# A helical minibinder against the toxin CcdB

Our starting design is an 85-residue minibinder that lays its second and third helices against CcdB, a toxin from Pseudomonadota.

The target sequence: MAKYDVYYAKADKTLLVDCQADILELLDTRVVVPLLPVADAPKPARHLNPLIELGGESYVMATQFLASISVRDLGDKIATLSDRNDDVNRALDTLITGF

The starting design: SRLFREIKEGAEELAQELREALRNGEATEELVRRALAKLFWLKEKYAEFYWGGGAKYKEEVMELMELISEAWELYFEVVEEVRRN

Co-folded model of the target and the binder:
Amino acid sequence: MAKYDVYYAKADKTLLVDCQADILELLDTRVVVPLLPVADAPKPARHLNPLIELGGESYVMATQFLASISVRDLGDKIATLSDRNDDVNRALDTLITGF
Amino acid sequence: SRLFREIKEGAEELAQELREALRNGEATEELVRRALAKLFWLKEKYAEFYWGGGAKYKEEVMELMELISEAWELYFEVVEEVRRN
């Protein structure tokens, strides 16, 4: 379980990107952001909602809906966004700083 | 539900306030700070709604997502306006 890993949520199979620092990987919760298919996503806000391509489909990283959830609610890991770390971190920085 | 209405009303009120500030040229750093605090409150309440059993109410979920996202877009417009000055 590492930052940038993508999981299915167990309850509804929504994709969740793990945004939690690796030093905190033993906690019982994870900070996650939903990856929503473009058709199911609200209109992207500038800098906050990068587009992410996984398996030939496009998703909106819905950073404004970041949440802490129990590790028990995470399903299978299906990908990693470690090669998109700059876009993920920029979106998180925008959320945290509000700029 | 009561939580749904709180989130919806809070997002609508914030968006209205931000629109009026942009229209009237009243974008200030104080508004930016207050609006950001409200956006974080909305994020926490939305997470409580969604993960607390609300995820299955797809129409309500989409409505809240659209309202919160619109408030974020207006917030960034206010930030840009403050930076211009």
């Amino acid at each position: 379980m590492a930052k940038y890993d993508v999981y299915y949520a167990k309850a509804d199979k929504t994709l969740l990107v793990d945004c939690q620092a690796d030093i905190l990987e033993l906690l019982d919760t994870r900070v996650v952001v939903p990856l929503l298919p473009v058709a199911d996503a609200p209109k992207p806000a500038r800098h906050l909602n990068p587009l992410i391509e996984l398996g030939g489909e496009s998703y909106v990283m819905a950073t404004q809906f970041l949440a802490s959830i129990s590790v028990r609610d995470l399903g299978d890991k299906i990908a990693t966004l470690s090669d998109r770390n700059d876009d993920v971190n920029r979106a998180l920085d925008t959320l945290i700083t509000g700029f | 539900s009561r939580l749904f209405r709180e989130i919806k009303e809070g997002a609508e009120e914030l968006a209205q306030e931000l629109r009026e500030a942009l229209r009237n040229g009243e974008a200030t750093e104080e508004l930016v700070r207050r609006a950001l605090a409200k956006l974080f409150w909305l994020k926490e309440k939305y997470a409580e709604f969604y993960w607390g059993g609300g995820a299955k109410y797809k129409e309500e979920v989409m409505e809240l997502m659209e309202l919160i996202s619109e408030a974020w877009e207006l917030y960034f417009e206010v930030v840009e306006e403050v930076r211009r000055n």

Helix 2 reaches from the target's C-terminal end, around Leu95 and Gly98, to its Asp12 loop. Helix 3 follows the target's loop from Asp40 to Leu48 and continues to Phe99. Both helices touch the target's Gln64 and Phe65.

All structures and binding effects here are computed by a model, not measured. Each trial is compared with the baseline, the best design up to that point.

## Along the two helices

We begin with p.Met65Gln in helix 3, which is predicted to bind worse. The binder's methionine rests against the target's Leu36, Pro42 and Phe65, and a polar amide may suit that greasy patch less well in this design. The model cannot place the variant reliably, so we have no new contacts to inspect.

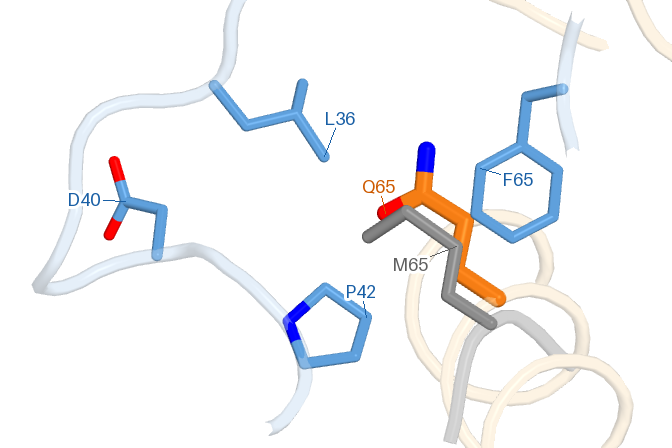
The substitution p.Met65Gln, with the old side chain in gray, the new one in orange, and target Leu36, Asp40, Pro42 and Phe65 in blue. In every panel, a dashed line is a polar contact in that particular model; some don't hold up in repeat predictions, and the text doesn't count them.

In helix 2, p.Lys43Val is expected to reduce affinity sharply. The lysine lies against the target's Gln64, while the valine variant finds no dependable pose. Valine is short, branched and less comfortable in a helix, so it may cost both reach and stability.

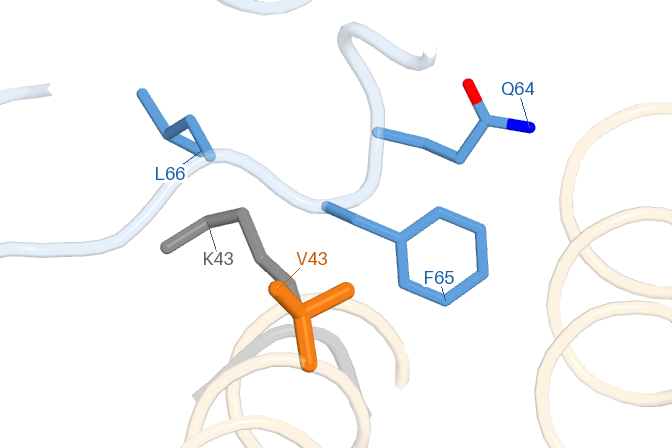
Here p.Lys43Val appears beside target Gln64, Phe65 and Leu66.

With p.Glu73Gln, the design is less likely to bind, by the model. This helix 3 glutamate only grazes the target's Pro44, Ala45 and Arg46, and the variant's placement is uncertain. Such faint contacts explain little, though removing a negative charge near an arginine could matter.

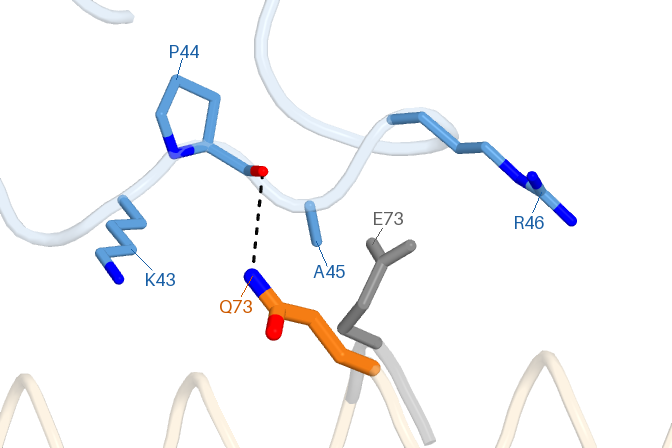
The site of p.Glu73Gln, with the target loop from Lys43 to Arg46.

The substitution p.Tyr50Arg in helix 2 is computed to be unfavorable. The tyrosine hydrogen-bonds to the target's Asp12. Arginine could in principle pair with that aspartate, but no convincing complex emerges, which suggests that the ring's shape matters more here than a complementary charge.

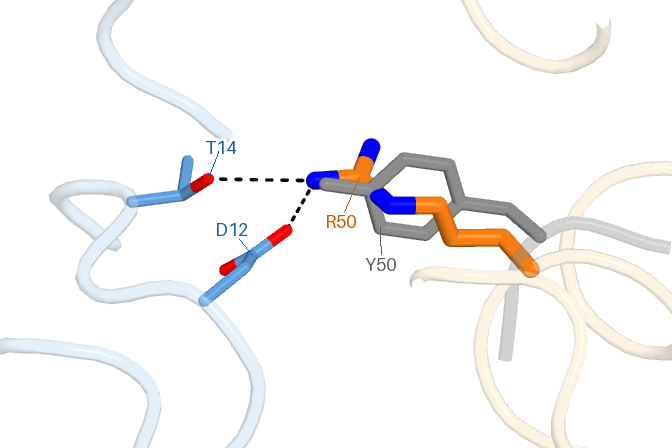
A view of p.Tyr50Arg with target Asp12 and Thr14.

Next come p.Ala37Gly, p.Phe40Met and p.Met65Gln together, and this design is predicted to bind far better. It becomes the baseline. In helix 2, position 37 has no lasting contact before or after, and Met40 keeps the phenylalanine's contact with target Leu95 but drops Ile96. In helix 3, Gln65 touches target Pro42 and Phe65 but lets go of Leu36. The binder's Lys43 also leaves target Gln64, and its Met62 leaves target Asp40.

These losses don't explain the gain, and we cannot credit any single substitution. Notice that p.Met65Gln was unfavorable alone, so its companions either outweigh its cost or change its effect.

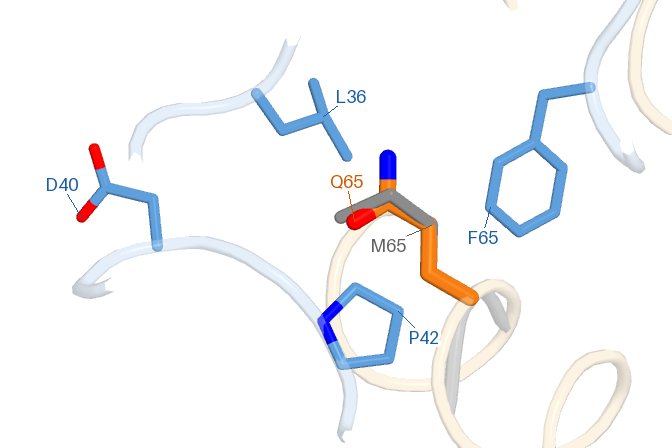
From the combined trial, p.Met65Gln with target Leu36, Asp40, Pro42 and Phe65.

On this new baseline, p.Lys43Glu is predicted to be strongly deleterious. The lysine now leans on the target's Leu95, and with glutamate the model settles on no clear arrangement. Taken with the valine result, this suggests that the position benefits from lysine's long aliphatic stem, its positive charge, or both.

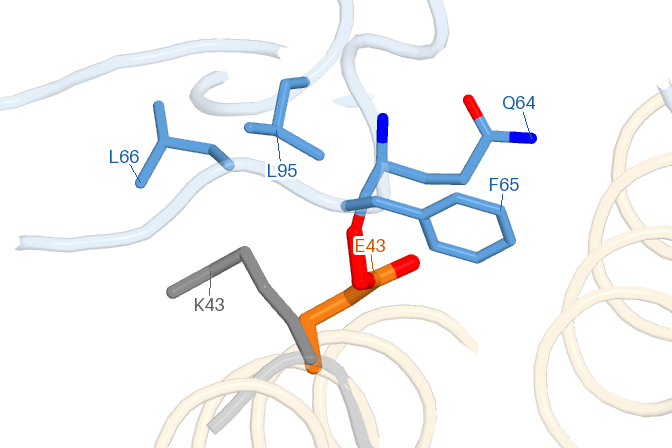
Target Gln64, Phe65, Leu66 and Leu95 are drawn around p.Lys43Glu.

## Helix 3 and the target's Pro42 to Leu48 loop

The model makes p.Phe76Ala much less likely to bind. The binder's phenylalanine spans the target's Leu48 and Thr94, linking the loop to the C-terminal helix. The variant has no trustworthy pose, presumably because a methyl group leaves most of that space empty.

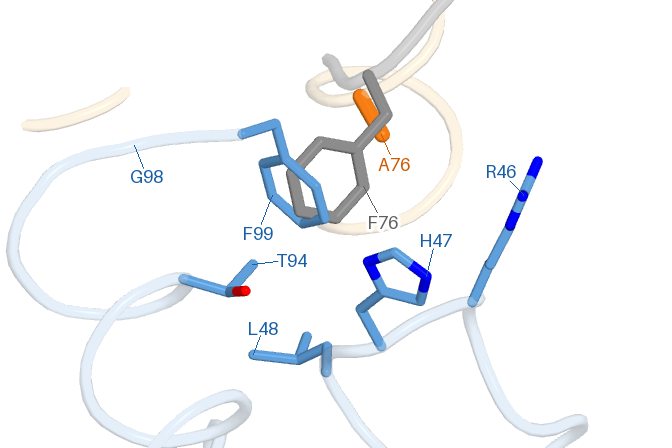
A close-up of p.Phe76Ala with target Arg46, His47, Leu48 and Thr94.

The substitution p.Ser69Thr is expected to enhance affinity, and we carry it forward. Like serine, threonine touches the target's Pro42 and hydrogen-bonds to its Gln64, but it also reaches target Ala45. Nearby, the binder's Glu73 gains a hydrogen bond to the backbone of target Arg46. The extra methyl probably tightens the fit while the hydroxyl keeps its job.

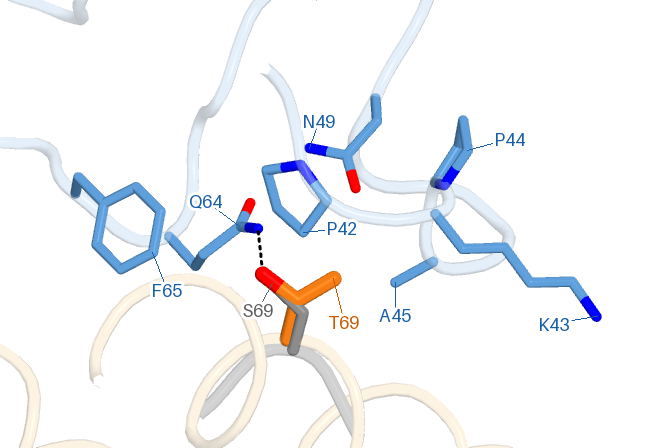
Here p.Ser69Thr is shown with target Pro42, Ala45, Gln64 and their neighbors.

## Around the target's Phe65 and Arg46

One residue back along helix 3, p.Ile68Tyr is predicted to bind far worse. The isoleucine sits against the target's Phe65, and the variant cannot be positioned with confidence. A long ring with a polar tip may simply be too much for this spot.

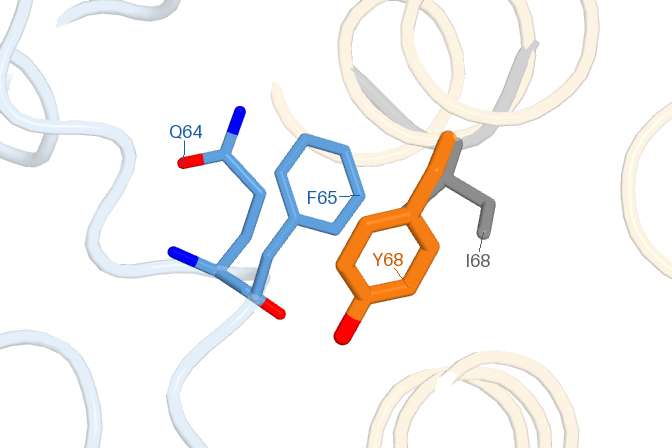
The p.Ile68Tyr variant, laid onto the earlier design's pose, with target Gln64 and Phe65.

Over in helix 2, p.Tyr46Ile is computed to be highly unfavorable. The binder's Tyr46 also meets target Phe65, and isoleucine yields no reliable complex. Since isoleucine is hydrophobic too, greasiness alone seems insufficient.

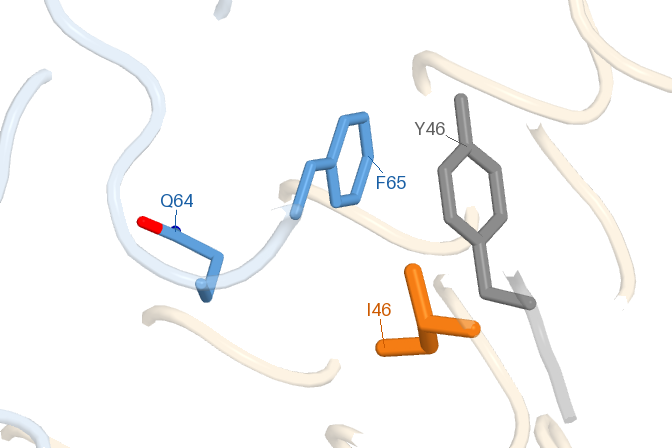
The site of p.Tyr46Ile beside target Gln64 and Phe65.

Near the end of helix 3, p.Glu80Asp is predicted to be neutral, so the baseline keeps glutamate. Glutamate both lies along the target's Arg46 and forms a salt bridge with it, whereas the shorter aspartate retains only the bridge. The charge pairing therefore looks like the useful part.

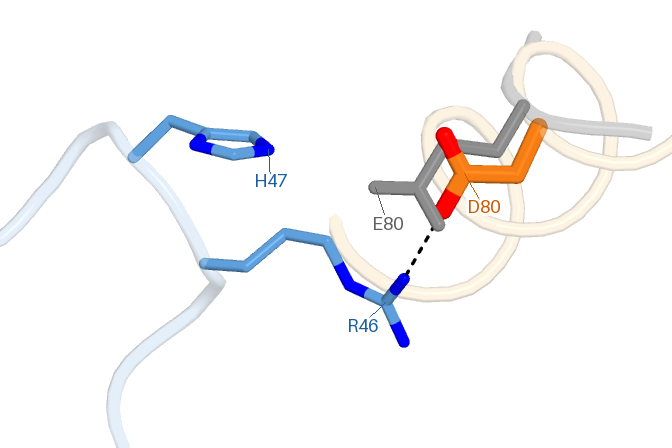
A view of p.Glu80Asp with target Arg46 and His47.

Back in helix 2, p.Tyr46His is expected to reduce affinity greatly. Where tyrosine had its contact with target Phe65, we now get no well-defined pose. Histidine is aromatic but smaller and more polar, so apparently not just any ring will do.

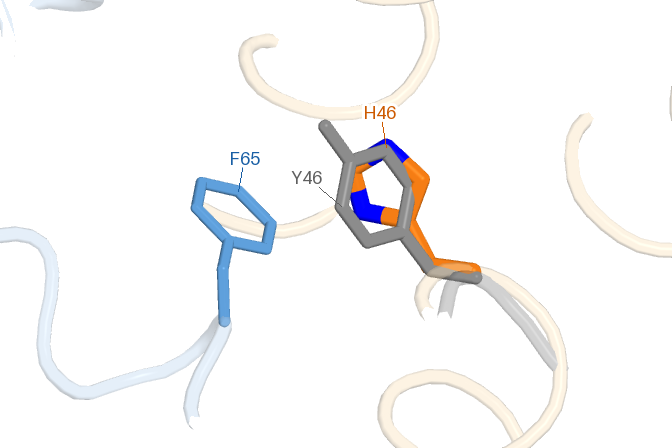
The p.Tyr46His variant, overlaid on the earlier design's pose, with target Phe65.

The design carrying p.Glu80Trp is predicted to bind much worse. Tryptophan cannot reproduce the glutamate's salt bridge to target Arg46, and the model is unsure where this binder goes. With aspartate tolerated, the lost charge is a plausible cause, although bulk could contribute.

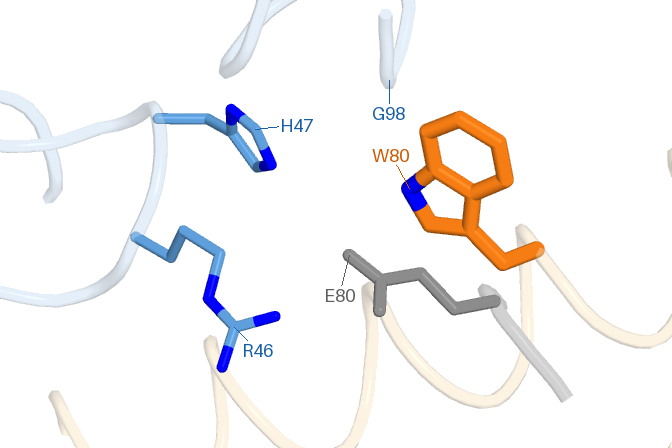
Target Arg46, His47 and Gly98 are drawn with p.Glu80Trp.

For p.Tyr46Ser, the predicted effect is strongly deleterious. Serine offers little to replace the ring against target Phe65, and no credible pose results. Isoleucine, histidine and serine all point to one inference: this position needs something like tyrosine's large aromatic surface.

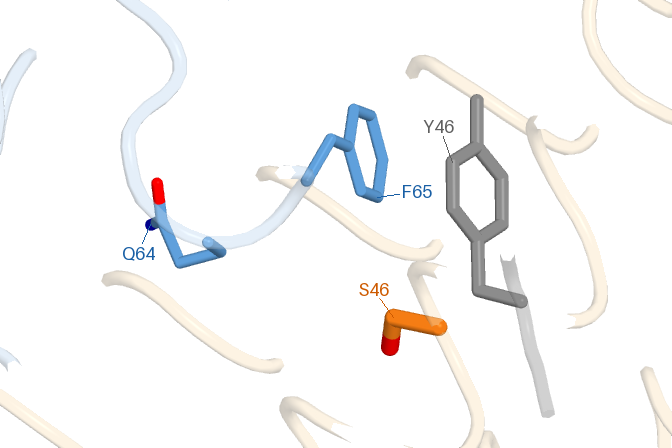
A close-up of p.Tyr46Ser with target Gln64 and Phe65.

## The target's C-terminal end and neighboring loops

In helix 2, p.Leu36His is predicted to be beneficial and joins the baseline. Leucine simply touches the target's Gly98. Histidine keeps that contact, reaches target Thr97 and hydrogen-bonds to the backbone of target Leu95. Helix ends expose backbone carbonyls, which may be why a donor suits this site. The gain comes even though the binder's Thr69 and Glu73 lose their packing against target Ala45 and Arg46, respectively.

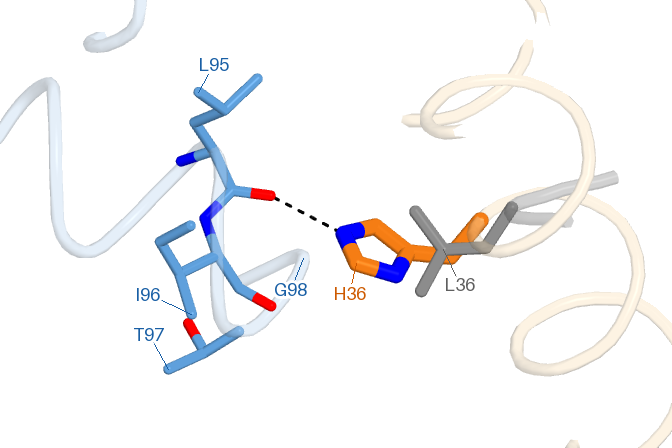
Here p.Leu36His appears with target Leu95, Ile96, Thr97 and Gly98.

In helix 3, p.Glu77Asp is computed to be favorable, and we keep it. The glutamate has no persistent partner, but aspartate forms a salt bridge with the target's Arg46. The backbone of the binder's Glu73 also gains a hydrogen bond to that arginine. The charge is unchanged, so the benefit probably comes from where the shorter side chain holds it.

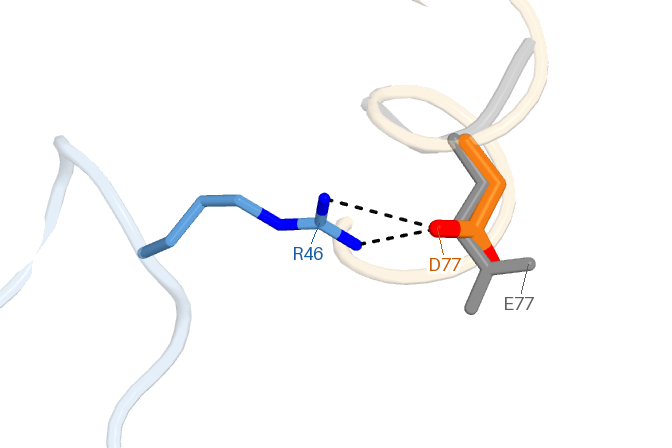
The site of p.Glu77Asp beside target Arg46.

Combining p.His36Phe, p.Gln65Phe and p.Glu66Asp gives a design far less likely to bind, by the model. In the baseline, His36 bonds to the target's Leu95 backbone and touches its Gly98, Gln65 rests on target Pro42 and Phe65, and Glu66 just brushes that proline. The variant's pose is unresolved. Losing the histidine's hydrogen bond or crowding position 65 could be responsible, but we cannot separate the three substitutions.

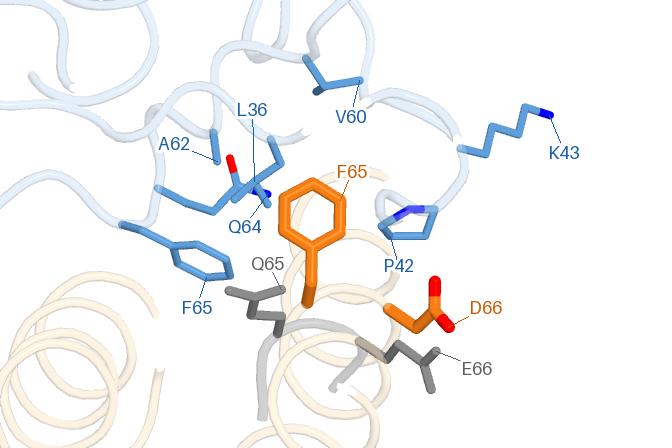
The substitutions p.Gln65Phe and p.Glu66Asp among target residues including Leu36, Pro42, Gln64 and Phe65.

In the middle of helix 3, p.Trp72Thr is expected to reduce affinity severely. The tryptophan contacts the target's Leu48, Gln64 and Leu95, tying together distant stretches of its sequence. Threonine is probably too small to bridge them, and the model finds no firm placement for the variant.

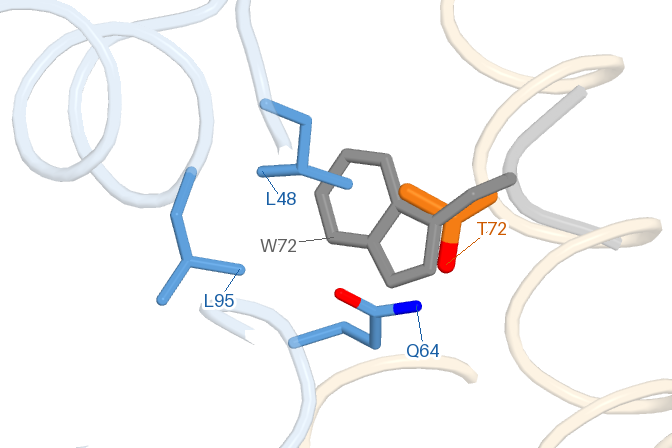
A view of p.Trp72Thr with target Leu48, Gln64 and Leu95.

## The interface as a whole

The best design carries p.Leu36His, p.Ala37Gly, p.Phe40Met, p.Met65Gln, p.Ser69Thr and p.Glu77Asp. It is predicted to bind far better than the start, and its interface is modelled with confidence.

Its sequence: SRLFREIKEGAEELAQELREALRNGEATEELVRRAHGKLMWLKEKYAEFYWGGGAKYKEEVMELQELITEAWELYFDVVEEVRRN

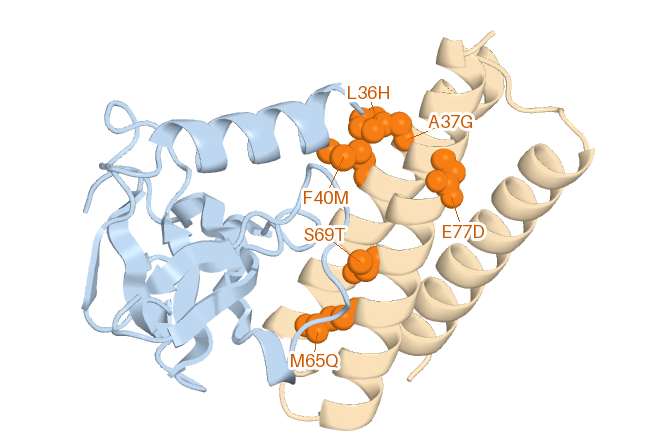
The whole final complex, with the target in pale blue, the binder in pale orange, and side chains that differ from the start as orange spheres.

So what does CcdB want from a binder? The predictions favor a core of large aromatic side chains, with the binder's Trp72 and Phe76 between the target's Leu48 and its C-terminal helix. Against target Phe65, they favor the binder's Tyr46 together with the more compact Ile68. They also prefer lysine at binder position 43, beside target Leu95, and tyrosine at position 50, facing target Asp12.

Around that core, they favor well-placed polar groups on the binder: His36 for the target's Leu95 backbone, Thr69 for its Gln64, and acids at positions 73, 77 and 80 for its Arg46, with aspartate preferred at 77. The binder's Gly37, Met40 and Gln65 are supported only as a set.

By the same predictions, we should avoid shrinking the core aromatics, putting a bulky ring at position 68, swapping Lys43 for a short or acidic residue, and removing negative charge near the target's Arg46.